# Interface edits in a nanobody against a pyridoxamine 5'-phosphate oxidase family protein

Target, a pyridoxamine 5'-phosphate oxidase family protein from Bacteria candidate phyla: MKTKIEILEFIKRHQVCVLATSSKTGKPEAAAIEFAETDNFELIFDTFSTYRKYPNLKANPNVAVVIGWEDATVQYEGVATEVDGEEMEELKNIFVKKNPGASKFFDIPETRYFKVTPEWLRYRDYSTTPETLIELTEF

Starting nanobody (VHH): EVQLVESGGGLVQPGGSLRLSCAASGGTDTDYPLGWFRQAPGKEREFVAAILMTTGSAAYADSVKGRFTISADNSKNTAYLQMNSLKPEDTAVYYCAKQRFSSFYDWGQGTLVTVSS

Structure prediction before any mutation:
């Protein structure tokens, strides 16, 4: 419980992560993105439907994410689902609260929103002795 | 490195029109939002309009909807802001911006628009 709260606070301190997606044929692609999180370790991000990650996510919803790359890091695996309707509006509010500049482009029609449901997470902190290593499979 | 050059600012009477241009150079992608922000004296910089350059799809701040139109010429990597029915409240320095992702922008140096009798 305390360990999950500390990992979540680490995630909250980061606005940018690296998102990895795969094409239909398994070709990996990665990009820096802004994101937000829920208290249940779900991630929220947007992308334009004209970007290469969008067809990847529609063909293969499995994603990997890295958050943080200095003294500590989170490796995160999950399933990305495009959101719409009322769920989209709720998640957009969470995203904008963390990333207030993002609201400027919400009305561009190509903007799409995704929620990532976590399946596995590993937190590593290199600044401790011994190094901290924590894995989560329940959220 | 992306460079953004604004032009077209000036002095205009209320009800008048101006057309701003933003030429982008130095980038290698063409599928990005390009837009306009403005900053009036003593106020924070605020969003005006944005366009996704390859599709022409646009978004506007509520305060300018129906008066301003953003457009793109991809052959010149240039966005245009047609400002009609100008009001004194539109007086500001207008900045072109390229969105990298969400909250990160490359900025131009700005062009002054003054709407005054």
């Amino acid at each position: 419980m305390k360990t999950k709260i500390e990992i979540l606070e680490f995630i909250k301190r980061h606005q940018v992560c690296v998102l990895a997606t795969s094409s239909k044929t398994g070709k990996p692609e990665a990009a820096a993105i802004e994101f937000a999180e829920t208290d249940n370790f779900e991630l929220i991000f947007d992308t334009f439907s004209t970007y290469r990650k969008y067809p990847n996510l529609k063909a293969n919803p499995n994603v990997a994410v890295v958050i943080g790359w200095e003294d500590a890091t989170v490796q995160y695996e999950g399933v990305a689902t495009e959101v719409d309707g009322e769920e989209m509006e709720e998640l957009k509010n969470i995203f904008v609260k963390k990333n207030p500049g993002a609201s400027k482009f919400f009305d561009i029609p190509e903007t799409r929103y995704f929620k990532v449901t976590p399946e596995w997470l590993r937190y590593r902190d290199y600044s401790t002795t011994p190094e901290t290593l924590i894995e989560l499979t329940e959220f | 490195e992306v460079q953004l050059v604004e032009s077209g600012g000036g002095l205009v009477q209320p009800g008048g029109s101006l057309r701003l241009s933003c030429a982008a150079s130095g980038g290698t992608d063409t599928d990005y939002p390009l837009g306009w922000f403005r900053q009036a004296p003593g106020k924070e910089r605020e969003f005006v309009a944005a366009i996704l350059m390859t599709t022409g799809s646009a978004a506007y701040a509520d305060s300018v909807k129906g008066r301003f139109t953003i457009s793109a010429d991809n052959s010149k990597n240039t966005a245009y802001l047609q400002m009609n029915s100008l009001k004194p409240e539109d007086t500001a320095v207008y900045y072109c911006a390229k969105q990298r992702f969400s909250s990160f922008y490359d900025w131009g140096q700005g062009t002054l628009v003054t709407v005054s009798s």

The target site comprised strand residues Val16, Ala32, Ile33, Glu34 and Phe48, helical residues Gly101, Lys104 and Phe105, and loop residues Thr50, Tyr51 and Asp107 to Glu110. Initially, the binder's CDR1 lay against target Phe48, Tyr51 and Phe105, CDR2 reached the Glu110 loop, CDR3 covered the region around Glu34, and the framework met Lys104.

Numbering is sequential along each chain and follows no antibody scheme. All structures and binding changes described here were predicted computationally, not observed. Each design was made from, and compared with, the best one so far, called the template.

## 1. D31N

D31N, in CDR1, gave a better predicted binder and became the template. Asp31 had hydrogen-bonded through its backbone to target Tyr51. Asn31 still lay against that ring but bonded instead to the backbone and side chain of target Thr50. An amide can donate hydrogen bonds where a carboxylate cannot, which probably suited this loop.

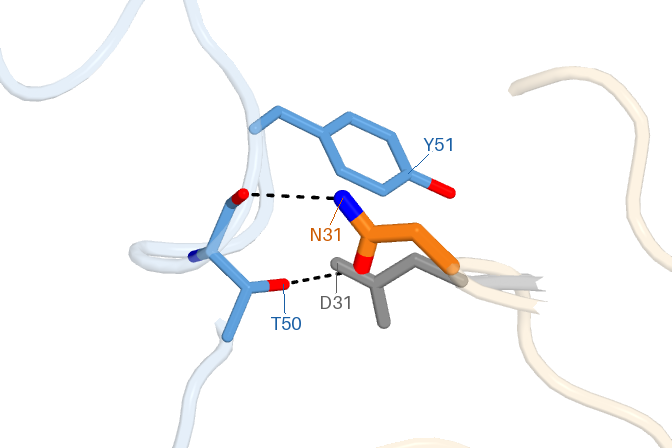
D31N beside target Thr50 and Tyr51, with the old side chain gray, the new one orange and target residues blue. The close-ups each come from a single predicted structure, whose polar contacts are dashed; only those that persist from model to model count as bonds in the text.

## 2. N31Q/A59L/S103V

N31Q/A59L/S103V was predicted to weaken binding greatly. In the template, binder Asn31 bonded to target Thr50, Ala59 touched target Asp107, and Ser103 bonded to target Glu34. The variant could not be placed reliably, so the longer amide, added bulk and missing hydroxyl all remained possible causes.

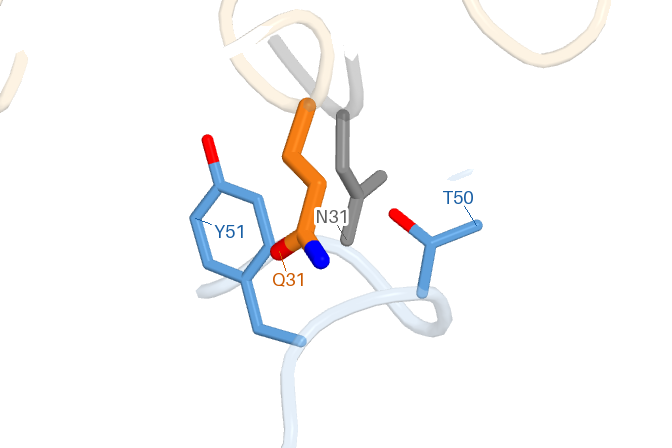
N31Q with target Thr50 and Tyr51.

## 3. F101I

F101I, in CDR3, was predicted to be tolerated, with no clear gain, and the template was unchanged. Binder Phe101 had covered target Val16, Ala32, Ile33 and Glu34, whereas isoleucine reached only Ile33 and Glu34. This largely aliphatic patch apparently did not require an aromatic ring.

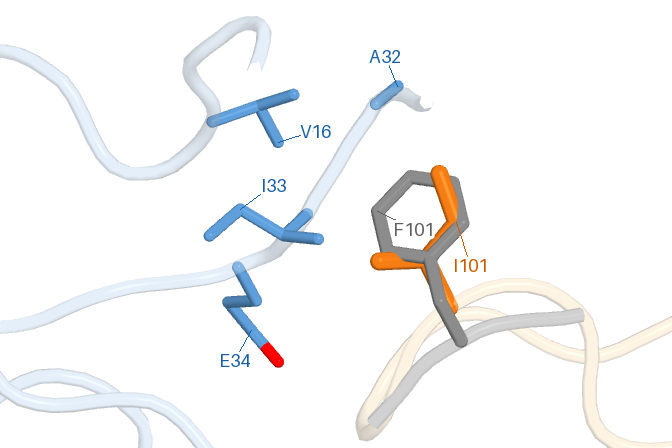
F101I with target Val16, Ala32, Ile33 and Glu34.

## 4. S57D/Y105G

S57D/Y105G was expected to reduce affinity sharply. Binder Ser57 had hydrogen-bonded to target Glu110, while binder Tyr105 engaged target Gly101 and Phe105. No dependable pose emerged. Placing an acid near Glu110 and removing the tyrosine ring were both plausible liabilities, but they were not separated.

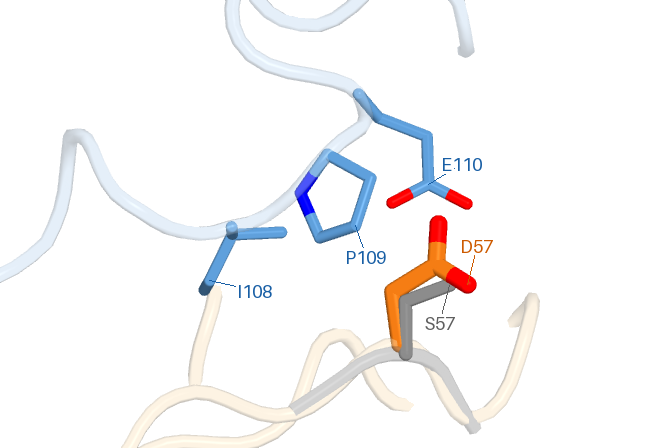
S57D laid onto the template's pose, with target Ile108, Pro109 and Glu110.

## 5. Y32F/A59Y/S103N

Y32F/A59Y/S103N produced a far poorer predicted binder. Binder Tyr32 had only grazed target Tyr51, while Ala59 and Ser103 met target Asp107 and Glu34, respectively. The new binding mode was uncertain. As in design 2, both small residues had been enlarged, suggesting crowding without establishing it.

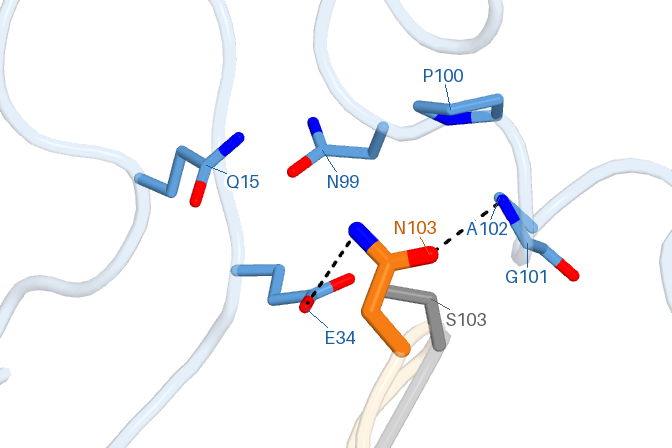
S103N with target Gln15, Glu34 and Asn99 to Ala102.

## 6. G35D/Q99P/F101I

G35D/Q99P/F101I was expected to enhance affinity, and all three edits entered the template. In CDR1, Asp35 formed a salt bridge with target Lys104, where glycine had made no stable contact. In CDR3, Pro99 only brushed target Lys104 and Phe105, the latter formerly packed against Gln99, and Ile101 covered the same strand patch as phenylalanine.

Elsewhere, the backbone of binder Ser102 gained a bond to target Glu34, while binder Phe37, Ala50 and Ala59 lost contacts with target Lys104, Phe105 and Asp107. No single edit could be credited.

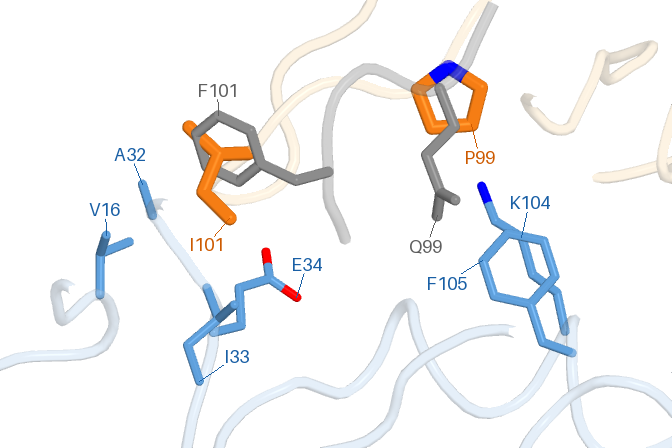
F101I and Q99P, with the old binder laid onto the new pose, near target Val16, Ala32 to Glu34, Lys104 and Phe105.

## 7. P33R/I101S

P33R/I101S was predicted to be highly damaging. In CDR1, Arg33 kept proline's contacts with target Phe48 and Phe105 but brought a positive charge near target Lys104. Binder Ser101 no longer held the strand patch. Charge repulsion and lost hydrophobic burial may both have contributed.

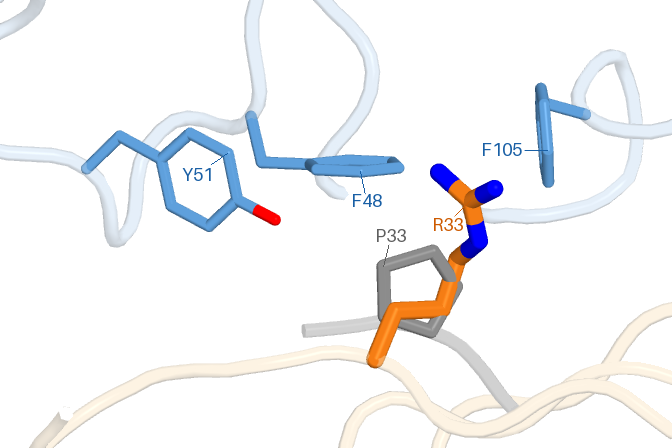
P33R with target Phe48, Tyr51 and Phe105.

## 8. N31Y/I101L/S103A

N31Y/I101L/S103A was inferior by the computed score. Binder Tyr31 rested on target Tyr51 but lacked asparagine's bonds to Thr50. In CDR3, Leu101 lost contact with target Glu34, while Ala103 preserved the backbone bond to it. Loss of the Thr50 bonds was a plausible cause, consistent with design 1.

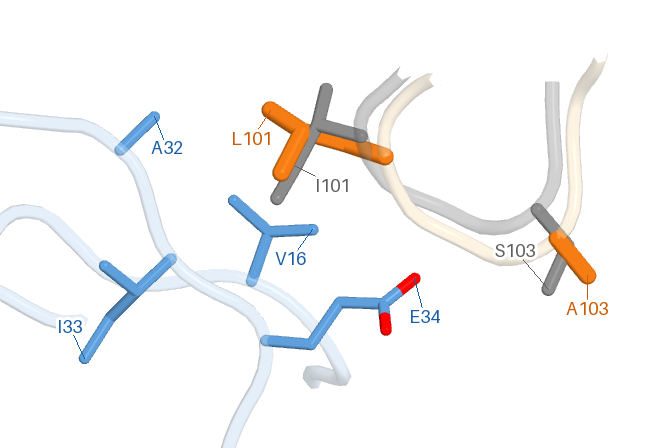
I101L and S103A with target Val16 and Ala32 to Glu34.

## 9. T55H/A59V

T55H/A59V, in CDR2, was predicted to weaken binding severely. Thr55 had hydrogen-bonded to target Glu110, and Ala59 had sat against target Ile108. The larger replacements may have fitted this loop poorly, although no trustworthy pose was available to show it.

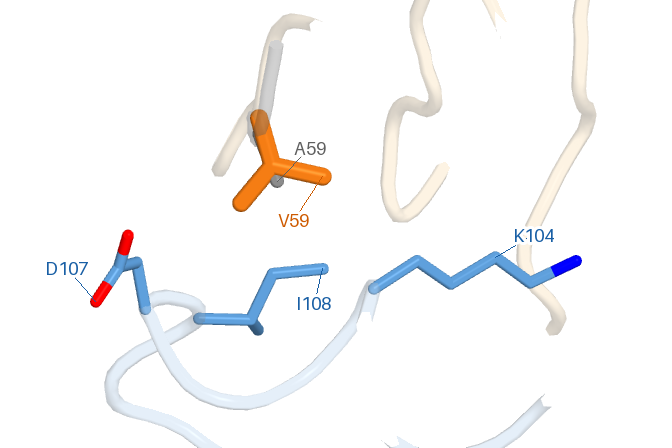
A59V with target Lys104, Asp107 and Ile108.

## 10. L52I/Y105F

L52I/Y105F gave a much poorer predicted binder. In CDR2, Ile52 retained contact with target Phe48 and Glu110 and added Ile108. Without its hydroxyl, binder residue 105 lost a hydrogen bond to target Lys104, and binder Asn31 also lost a bond to target Thr50. Either the missing hydroxyl or the altered branching at position 52 could have been responsible.

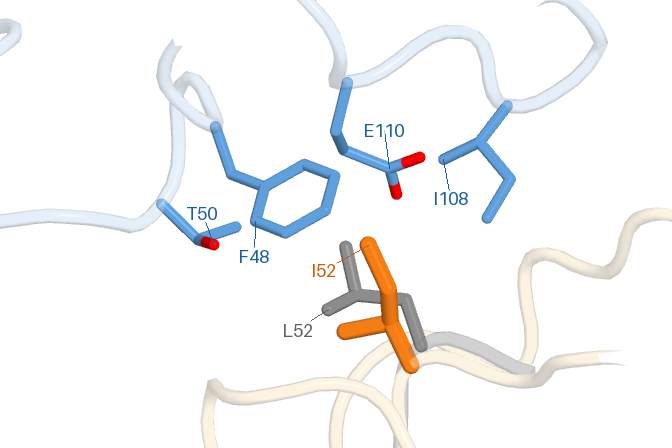
L52I with target Phe48, Thr50, Ile108 and Glu110.

## 11. D35G/T54V

D35G/T54V was predicted to strengthen binding and was carried forward. Restoring binder Gly35 removed the salt bridge to target Lys104, and the links from binder Lys65 to target Asp107 and binder Tyr105 to Lys104 also disappeared. In exchange, binder Phe37, Ala50 and Ala59 regained their contacts with target Lys104, Phe105 and Asp107.

In CDR2, Val54 only skimmed target Thr50, as threonine had. The recovered packing may have outweighed the charge pairs, but neither edit was tested alone.

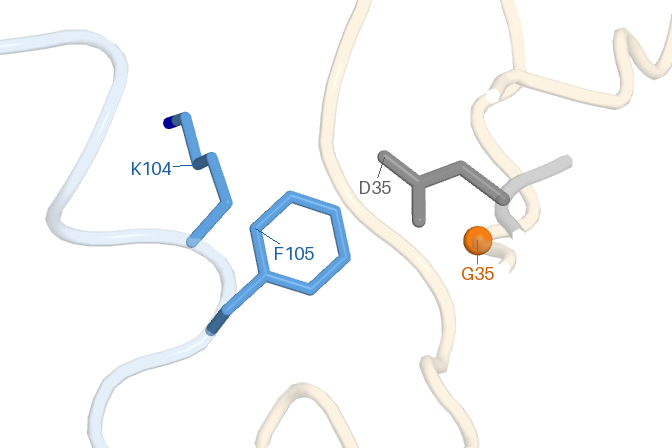
D35G with target Lys104 and Phe105.

## 12. T55S/S102I

T55S/S102I was expected to reduce affinity. Binder Ser55 kept the hydrogen bond to target Glu110 but lost threonine's packing against it. Binder Ile102, replacing a loosely engaged serine, gained contact with target Val16 and a backbone bond to Glu34. The threonine methyl may have mattered more than these additions.

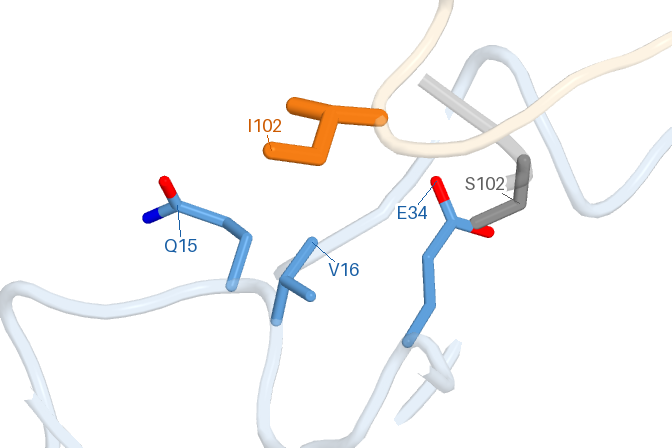
S102I, with the old binder laid onto the new pose, near target Gln15, Val16 and Glu34.

## 13. N31T/I51A/V54S

N31T/I51A/V54S was far inferior by the computed score. Binder Thr31 behaved like the original aspartate, bonding through its backbone to target Tyr51 and abandoning Thr50. Binder Ala51 lost a marginal contact with target Ile108, and Ser54 remained peripheral. The lost Thr50 bonds probably contributed, though shrinking Ile51 might also have unsettled CDR2.

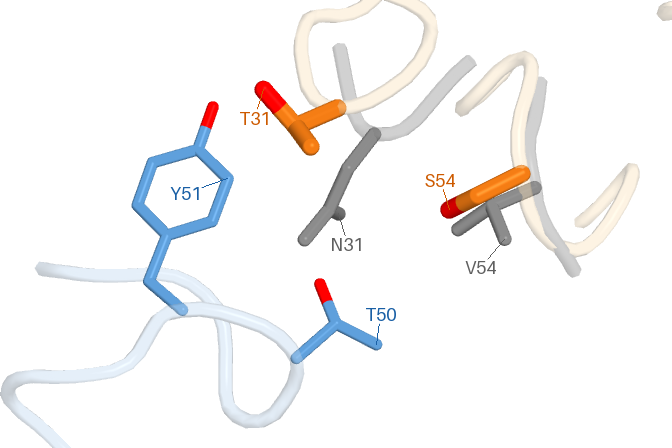
N31T and V54S with target Thr50 and Tyr51.

## 14. A59Y

A59Y was predicted to be severely damaging. Alanine had fitted against target Asp107 and Ile108, whereas tyrosine lay on Ile108 and Pro109. Despite some new contacts elsewhere, binder Leu52 lost target Phe48, binder Ile101 lost target Val16, and binder Asn31 changed its bonding to target Thr50. The large ring appeared to shift the whole interface.

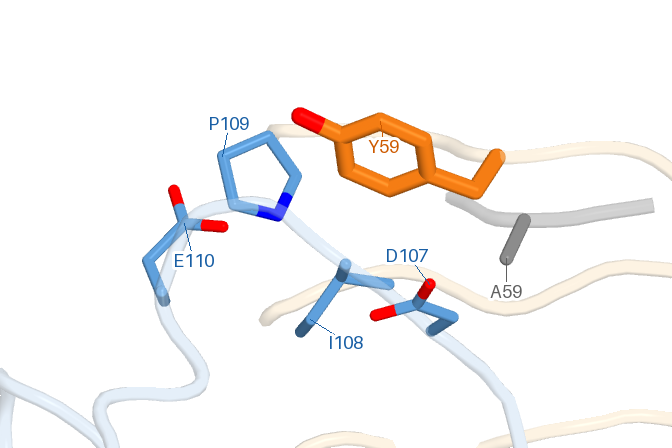
A59Y with target Asp107 to Glu110.

## 15. G35Y

G35Y yielded a poorer predicted binder. Where glycine had scarcely reached the target, tyrosine pressed against its Lys104 and Phe105. However, binder Ala50 and Pro99 lost target Phe105, and binder Ala59 lost target Asp107. As with Asp35, a side chain here seemed to displace neighbouring contacts.

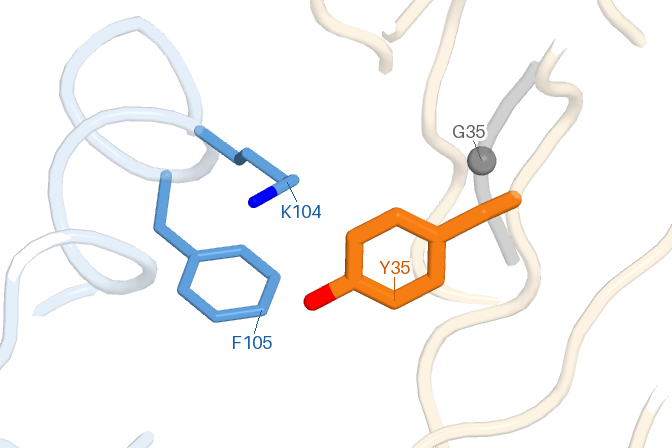
G35Y with target Lys104 and Phe105.

## 16. L34F/P99D/S102N

L34F/P99D/S102N was expected to reduce affinity greatly. Binder Phe34 lost leucine's faint contact with target Phe105, Asp99 set a charge against that ring in place of proline, and Asn102 reached target Val16. Binder Ala50, Ala59 and Ile101 all lost packing. A carboxylate on a nonpolar surface may have been costly, but its effect was not isolated.

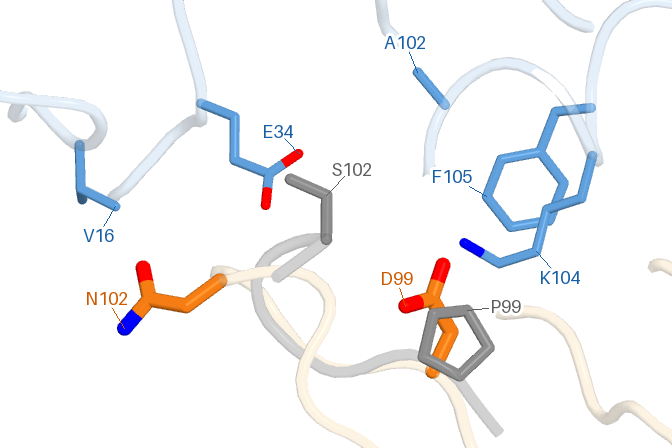
S102N and P99D with target Val16, Glu34, Ala102, Lys104 and Phe105.

## 17. L52F

L52F was predicted to weaken binding greatly. Binder Phe52 kept leucine's contacts with target Phe48 and Glu110 and added Thr50 and Ile108. CDR3 also gained contacts, while binder Ala59 lost target Ile108. These changes did not readily explain so large a decline.

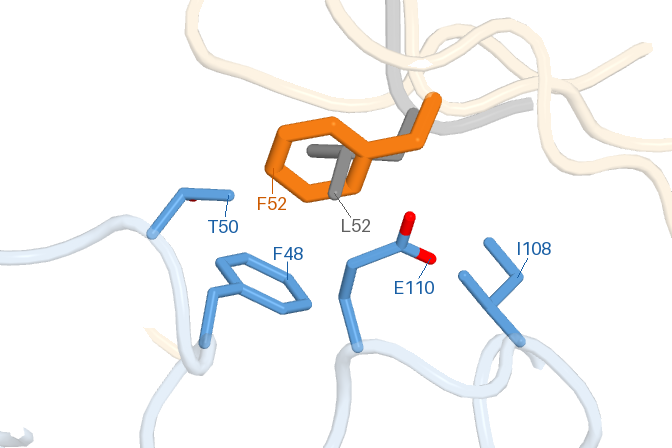
L52F with target Phe48, Thr50, Ile108 and Glu110.

## Final design and what the target wants

Design 11 was the best overall and a far better predicted binder than the starting nanobody, from which it differed by D31N/T54V/Q99P/F101I.

Final sequence: EVQLVESGGGLVQPGGSLRLSCAASGGTDTNYPLGWFRQAPGKEREFVAAILMVTGSAAYADSVKGRFTISADNSKNTAYLQMNSLKPEDTAVYYCAKPRISSFYDWGQGTLVTVSS

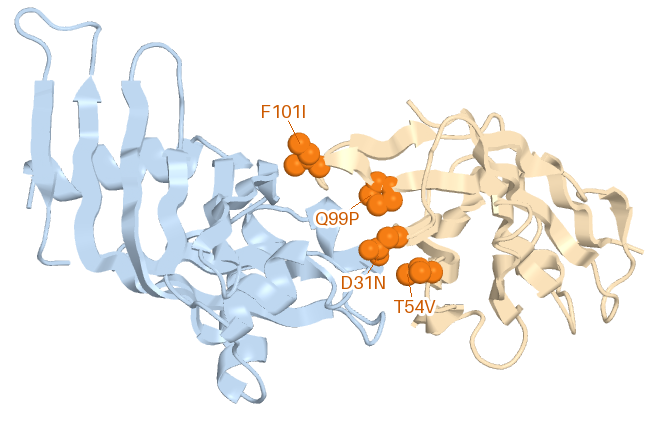
The final complex, with the target pale blue, the binder pale orange and side chains differing from the start as orange spheres.

The predictions favored a nonpolar centre bordered by hydrogen bonds. In the centre, binder Pro33, Ala50, Leu52, Pro99 and Tyr105 together covered target Phe48 and Phe105, while framework Phe37 and Phe47 lay against target Lys104. A hydrophobic residue at binder position 101, isoleucine or phenylalanine, suited the target's Val16, Ala32 and Ile33.

At the border, the clearest predicted preference was for binder Asn31, bonding to target Thr50. The favored designs also kept hydroxyls at binder Thr55 and Ser57 for target Glu110, at Ser103 for target Glu34, and at Tyr105 for the backbone of target Gly101, although these positions were changed only in combinations.

The predictions favored keeping binder Gly35 and Ala59 small and retaining Leu52, since an aromatic replacement at each was unfavorable on its own. More tentatively, they argued against a positive charge near target Lys104, acids at binder positions 57 and 99, and a small polar residue at binder position 101. Added contacts or salt bridges were not in themselves a reliable sign of stronger predicted binding.